# Mutating a nanobody at its interface with Mnod_0024

The target is UPF0102 protein Mnod_0024 from Methylobacterium nodulans.

Target sequence: MTRTDDPAARRRRATYLRGHGAERLALLALLLKGYRPLARRFAAAGGEIDLVMRRGSVIAFVEVKARPTLDAAAAAIDARKRRAFSRAARAWIARHPWSAGLTLRADAVFVAPRRWPRHLVSAFDLEPS

Starting nanobody, numbered sequentially along its chain: EVQLVESGGGVVQPGGSLRLSCAASGFTLSNYDMYWYRQAAGIERELIAAITSGGSTDYVDSVKGRFTISRDNSENTMYLQMNSLRAEDTGLYYCARLTTLKPSPNEATYKLSWGQGTLVTVSS

Modelled complex:
């Protein structure tokens, strides 16, 4: 006896898995480049960072963006989002003072269906306080 | 020359209060994110309170509701009001300034500058 799939339930599952899947694919892509995770979904100071990753003397604060395609120049992250992201990064540094003095970057990872994630190094500047 | 000088530490009984001061010189305190850290014996320095350049404050859970960070921009001084002190609050208290350095257009580093610390002892 086979149960007929509910199309709405399937769409909901696909949306949910796409969100979690995008972050997992981004994490996998970064792991393969030699980055190690320090935090996931770090929220502070009114901002949020999807992944905090380290490779050598670099800490990358990563925004994961799920997109329909990997075409087009990466859309600029608006100034409000950049400020909130930067506040969260500073909060992370304050909570982990051993990381002061390391090189800090704001990166993006773009994820699209059936394509390998695209990692954009230094996607935008971290703003000072 | 940039300096941070903590003061106001001392010996106090449990349940007591102390007010710590951090006098800043060589920079305008309100232009930077500023922090209080503490270090108990055998433990690494831990963040306890923050005040952003914009004046927003935040605290770790262990001090929330007991400690208040503030600043007086006319005196270029930051404060930590500590109430309901407990034995586990004993330690060396530091104020710190966070600065951002950009060695290249797309990269940053953050530097924490520390004061000398002021000792708080909570004992019966």
């Amino acid at each position: 006896m086979t149960r007929t799939d509910d199309p709405a339930a399937r769409r909901r599952r696909a949306t949910y898995l796409r969100g979690h899947g995008a972050e997992r694919l981004a994490l996998l892509a970064l792991l393969l480049k030699g980055y190690r995770p320090l935090a996931r979904r770090f929220a502070a100071a009114g901002g949020e960072i999807d992944l905090v990753m380290r490779r050598g003397s670099v800490i990358a604060f990563v925004e994961v963006k799920a997109r329909p395609t990997l075409d087009a120049a990466a859309a600029a992250i608006d100034a409000r989002k950049r400020r909130a992201f930067s506040r969260a990064a500073r909060a992370w540094i304050a909570r982990h003072p051993w990381s002061a003095g390391l090189t800090l970057r704001a990166d993006a990872v773009f994820v699209a269906p059936r394509r390998w994630p695209r990692h954009l190094v230094s996607a935008f500047d971290l703003e000072p306080s | 020359e940039v300096q941070l000088v903590e003061s106001g530490g001392g010996v106090v009984q449990p349940g007591g209060s102390l007010r710590l001061s951090c006098a800043a010189s060589g920079f305008t305190l309100s232009n930077y994110d500023m922090y209080w850290y503490r270090q108990a014996a055998g433990i690494e320095r831990e963040l306890i309170a923050a005040i952003t350049s914009g004046g927003s404050t935040d605290y770790v859970d262990s001090v929330k509701g007991r400690f208040t960070i503030s600043r007086d921009n006319s005196e270029n001084t930051m404060y930590l009001q500590m109430n309901s002190l407990r034995a586990e609050d004993t330690g060396l208290y530091y104020c710190a300034r966070l600065t951002t350095l950009k060695p290249s257009p797309n990269e940053a580093t953050y530097k924490l500058s520390w004061g000398q610390g002021t000792l708080v002892t909570v004992s019966s």

All structures and binding changes here are computational predictions, not experimental observations.

## CDR3 and CDR1 along the target's helix and loops

Problem 1. Does T100L/N106R, in the binder's CDR3 loop, compromise recognition of the target?

Solution. No, predicted recognition improves, and this becomes the template, the design that later trials build on. Threonine meets only target P128, whereas the larger, nonpolar leucine also reaches R90 and L126. Binder position 106 keeps its backbone hydrogen bond to target S122 but loses its packing there. Leucine's reach may explain the gain, though neither mutation is tested alone.

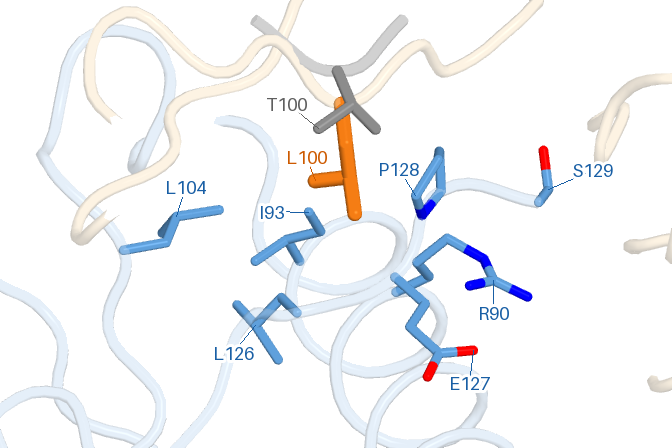
T100L near target R90, L126 and P128, with the old side chain gray, the new one orange and target residues blue. Each close-up shows one of several predicted models, with close polar atoms joined by dashes; only those that persist from model to model count as bonds in the text.

Problem 2. Is binding gained or reduced with R106D/Y110N?

Solution. Reduced, the prediction says, so the template stays. Aspartate preserves the backbone bond to target S122. Asparagine still rests against target I93, A100 and L104, but loses tyrosine's packing against S99 and rearranges the hydrogen bonds. Either its shorter reach or the charge reversal at binder 106 could be responsible.

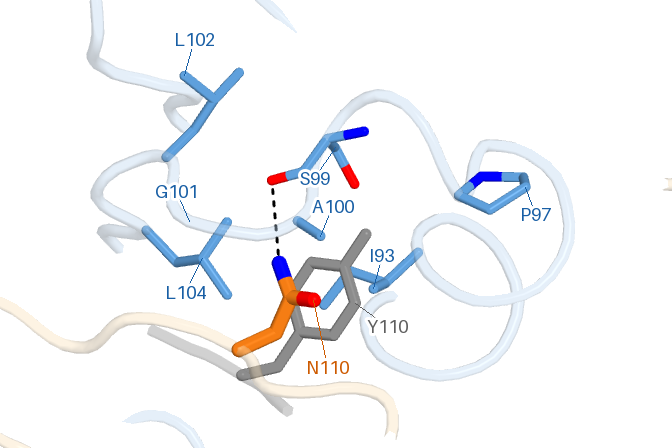
Y110N among target I93, S99, A100 and L104.

Problem 3. What is your verdict on D33I/Y35F in CDR1: a help, a hindrance, or neither?

Solution. A large predicted hindrance, and the pair is dropped. Isoleucine touches target R90 and S129 but cannot replace aspartate's salt bridge to R90. Phenylalanine meets target A94, as tyrosine does. The lost charge pairing is the likelier cause, although the missing hydroxyl may contribute.

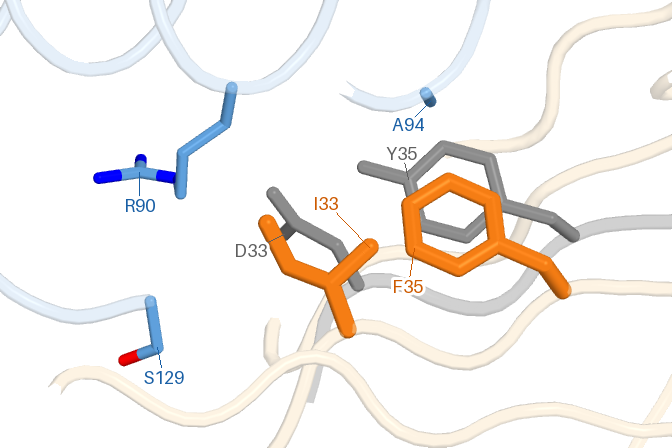
D33I/Y35F beside target R90, A94 and S129.

## Around the target's T103–R105 strand

Problem 4. Is the A108S version a better binder than the template?

Solution. No, they are predicted to be on par, and alanine stays. Both residues form a backbone-to-backbone hydrogen bond with target L104, and serine's hydroxyl adds no contact.

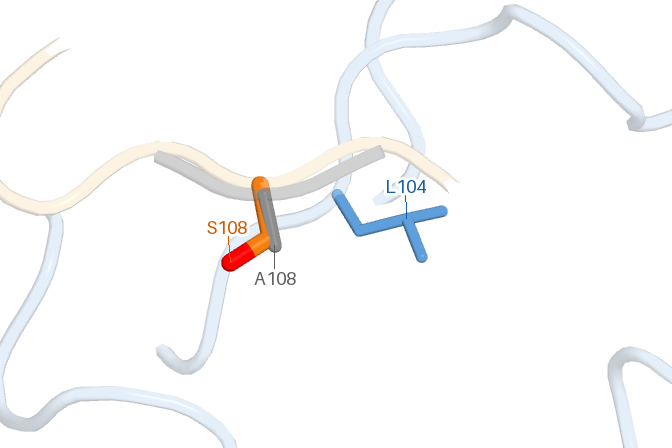
A108S next to target L104.

Problem 5. If P103K is the only difference from the template, does binding remain the same?

Solution. No, predicted binding increases, and P103K is carried forward. Proline has no steady contact, while lysine lies against target T103 and hydrogen-bonds to it. Binder R106 also gains hydrogen bonds to the backbone of target S122 and A123, and binder D33 adds packing against target R90. Removing proline's constraint may let the loop settle better.

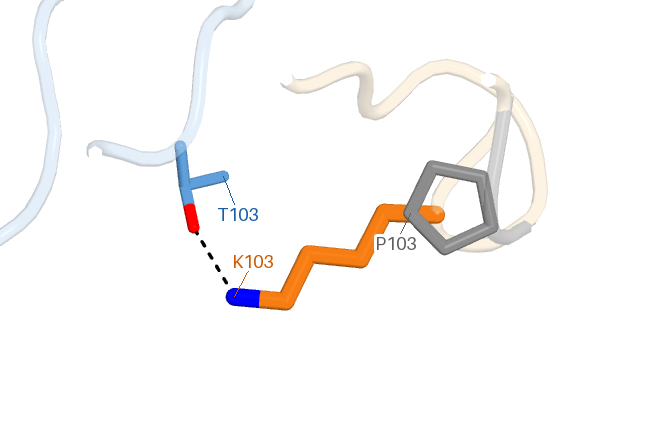
P103K beside target T103.

Problem 6. Would you expect L100E/E107M to help the binder engage the target?

Solution. No, it is predicted to hinder engagement, and the template stands. Leucine's packing against target R90, L126 and P128 gives way to a glutamate that only grazes L126, E127 and P128. Methionine preserves the contacts with target T103 and R105. A negative charge plausibly suits the partly nonpolar patch beside target E127 poorly, but the pair leaves that unproven.

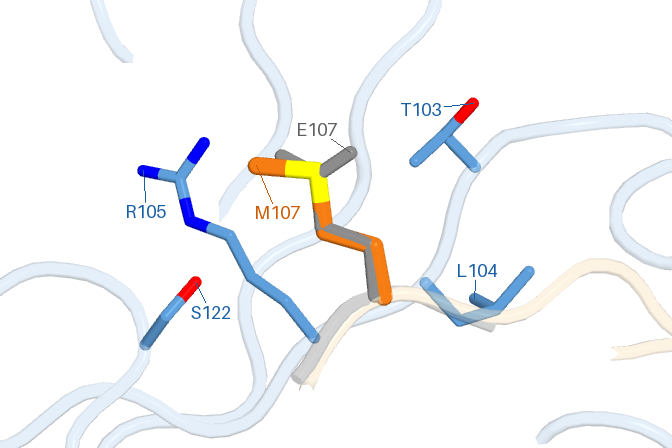
E107M near target T103 and R105.

Problem 7. Does Y35M/T109M compromise recognition?

Solution. Yes, modelled recognition suffers, so neither mutation is kept. Binder 35 still contacts target A94. At binder 109, methionine lacks the hydroxyl that bonds to the backbone of target L102, and merely brushes L102 and L104. Binder R106 also loses its backbone bond to target D125. These losses may matter, as may removing the ring at binder 35.

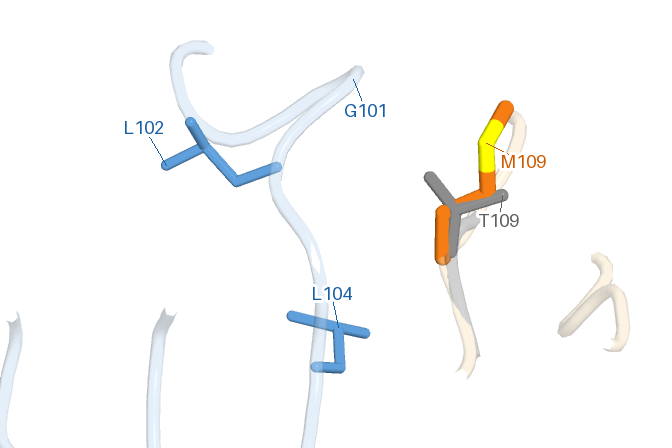
T109M near target G101, L102 and L104.

## CDR3 at target I93 and the S122 loop

Problem 8. Is binding gained or reduced with L98Y/R106Q?

Solution. Greatly reduced in the prediction, and the template stays. Tyrosine shifts the contacts of binder 98 from target I93 and A94 to R90 and I93. Glutamine holds only target S122, giving up arginine's reach to A123, F124 and D125. In the framework, binder D58 loses its salt bridge to target R95, and binder L47 loses that contact too. The damage is spread out and cannot be assigned to one mutation.

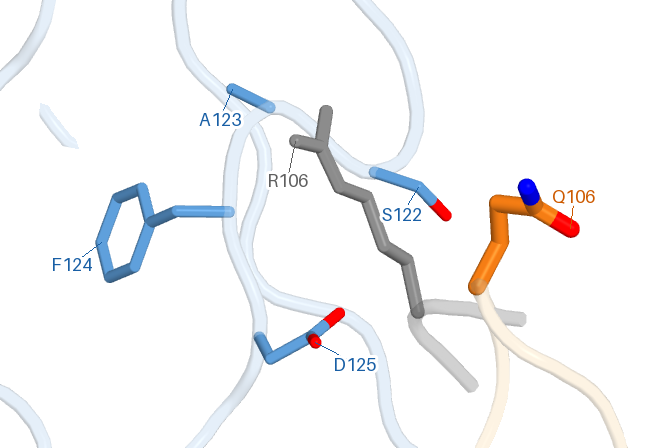
R106Q along target S122, A123, F124 and D125.

Problem 9. Is A108V/Y110H a help, a hindrance, or neither?

Solution. A predicted help, and both mutations enter the template. Valine keeps the backbone bond to target L104 and adds nonpolar contact with it. Histidine retains tyrosine's contacts with target I93, S99, A100 and L104, loses a bond to the H96 backbone, and reaches P97. The added packing may outweigh that loss and binder R106's lost backbone bonds, though the credit cannot be divided.

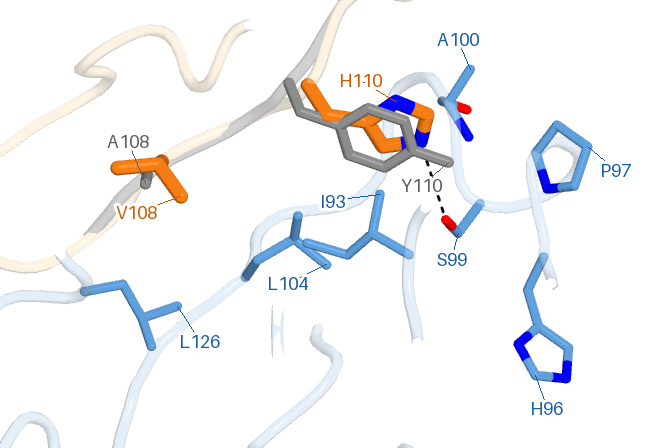
A108V/Y110H among target I93, P97, S99, A100 and L104.

Problem 10. Does R106M/H110Q make a better binder than the template?

Solution. No, their computed binding is comparable, and the template remains. Methionine loses arginine's hydrogen bonds to the target backbone, but still lies against target S122 and F124 and bonds to D125 through its own backbone. Glutamine keeps most of histidine's contacts, including the hydrogen bond to target S99. In this combination, neither the charge nor the ring appears essential.

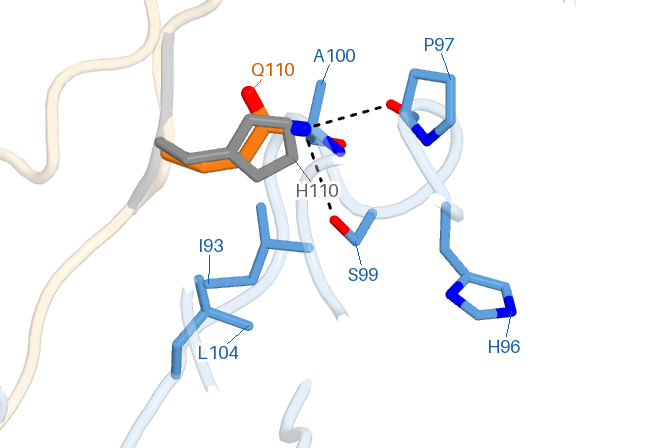
H110Q near target I93, P97, S99 and L104.

Problem 11. With E107W as the only difference, does binding remain the same?

Solution. No, predicted binding falls sharply, so glutamate stays. Glutamate touches target T103, while tryptophan also reaches target V58 and R105 and hydrogen-bonds to S122. Binder H110 loses contact with target P97. The contacts alone do not explain the drop; perhaps bulk, or losing a negative charge near target R105, is costly.

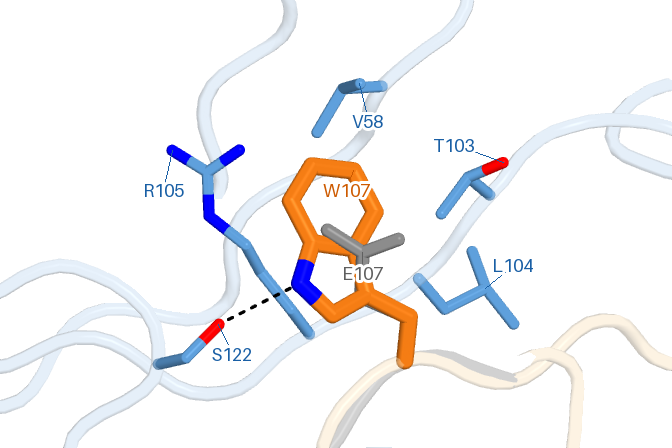
E107W among target V58, T103, R105 and S122.

## CDR1 and CDR2 at the target's C-terminus

Problem 12. Would you expect N31S in CDR1 to help engagement?

Solution. No, modelled engagement seems unaffected, and the mutation is left out. Asparagine and serine both just skim target S129, so there is probably little to gain or lose.

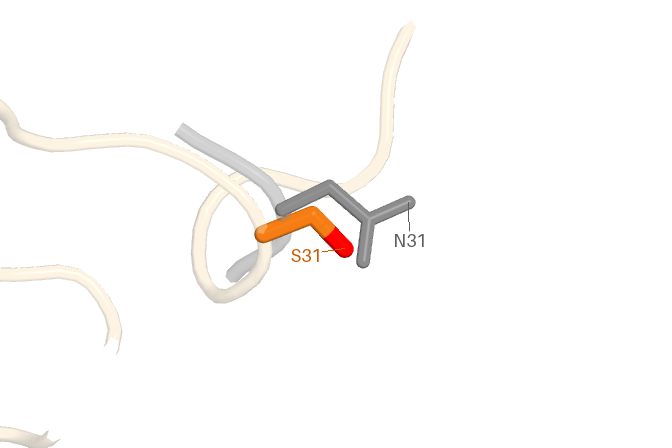
N31S, with no target residue close enough to be drawn.

Problem 13. Does S53Q in CDR2 compromise recognition?

Solution. No, predicted recognition is essentially unaffected, and serine remains. Despite its greater length, glutamine makes the same glancing contact with target S129.

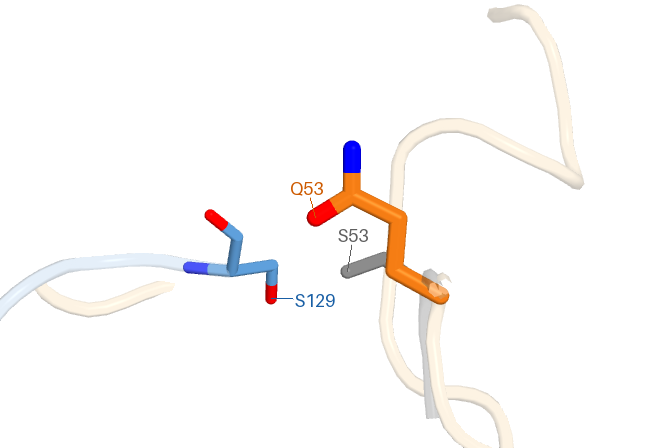
S53Q near target S129.

## CDR3 across the helix and C-terminal loop

Problem 14. Is binding gained or reduced with L98Y/L112F?

Solution. Neither; computed binding is about the same, and both leucines stay. Tyrosine keeps target R90 and I93, adding A94 and a hydrogen bond to the R90 backbone. Phenylalanine keeps target P97 and adds I93. Binder L100 loses contact with target R90, possibly offsetting these gains. Tyrosine's tolerance here casts suspicion on R106Q in trial 8, although the templates differ.

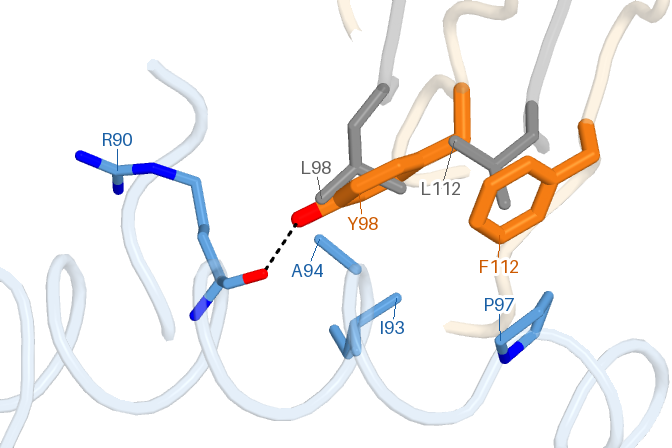
L98Y/L112F beside target R90, I93, A94 and P97.

Problem 15. How would you judge L100F: a help, a hindrance, or neither?

Solution. Neither, by prediction, so leucine is retained. In this template it touches target R90, while phenylalanine also spreads over I93, L126, E127 and P128. Binder H110 loses contact with target P97. The site seems to accept a larger nonpolar group without rewarding it.

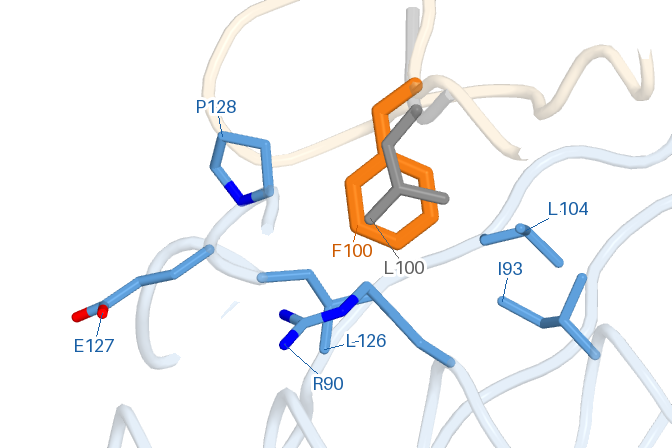
L100F among target R90, I93, L126, E127 and P128.

Problem 16. Is the R106V version a better binder than the template?

Solution. No, it is predicted to be far poorer, and arginine stays. Short, branched valine touches only target S122, losing the hydrogen bonds to the S122 and A123 backbone and the contacts with F124 and D125. Since methionine is tolerated in trial 10, reach probably matters more than charge.

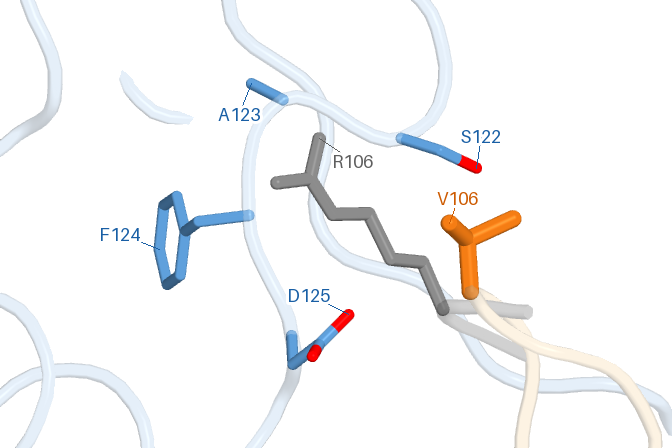
R106V along target S122, A123, F124 and D125.

## The whole interface

The best design of the series comes from trial 9. It carries T100L/P103K/N106R/A108V/Y110H and is predicted to bind far better than the start.

Final sequence: EVQLVESGGGVVQPGGSLRLSCAASGFTLSNYDMYWYRQAAGIERELIAAITSGGSTDYVDSVKGRFTISRDNSENTMYLQMNSLRAEDTGLYYCARLTLLKKSPREVTHKLSWGQGTLVTVSS

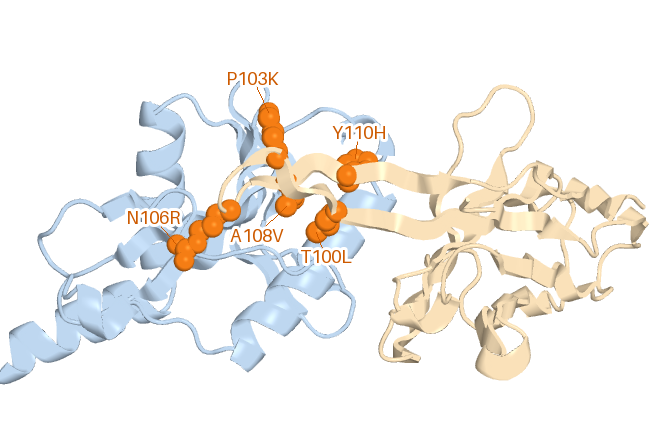
The final complex, with the target pale blue, the binder pale orange and side chains that differ from the start as orange spheres.

At the target's helix, the predictions favor keeping acidic binder D33 and D58 opposite target R90 and R95. Binder Y35, Y37, L47, L98 and L112 supply aromatic and aliphatic side chains around target I93, A94 and P97.

In the binder's CDR3, they favor a nonpolar residue at 100, lysine at 103, and a long side chain at 106 that reaches target F124. Valine at binder 108 and histidine at 110 do well together, combining backbone pairing at target L104 with packing around it.

The predictions argue against valine at binder 106 and tryptophan at 107. Less certainly, because the evidence comes from paired mutations, they discourage removing binder D33's charge or T109's hydroxyl, and placing glutamate at 100, aspartate or glutamine at 106, or asparagine at 110. The mutations tried at binder 31 and 53 change little, and extra contact from a bulkier side chain does not by itself improve predicted binding.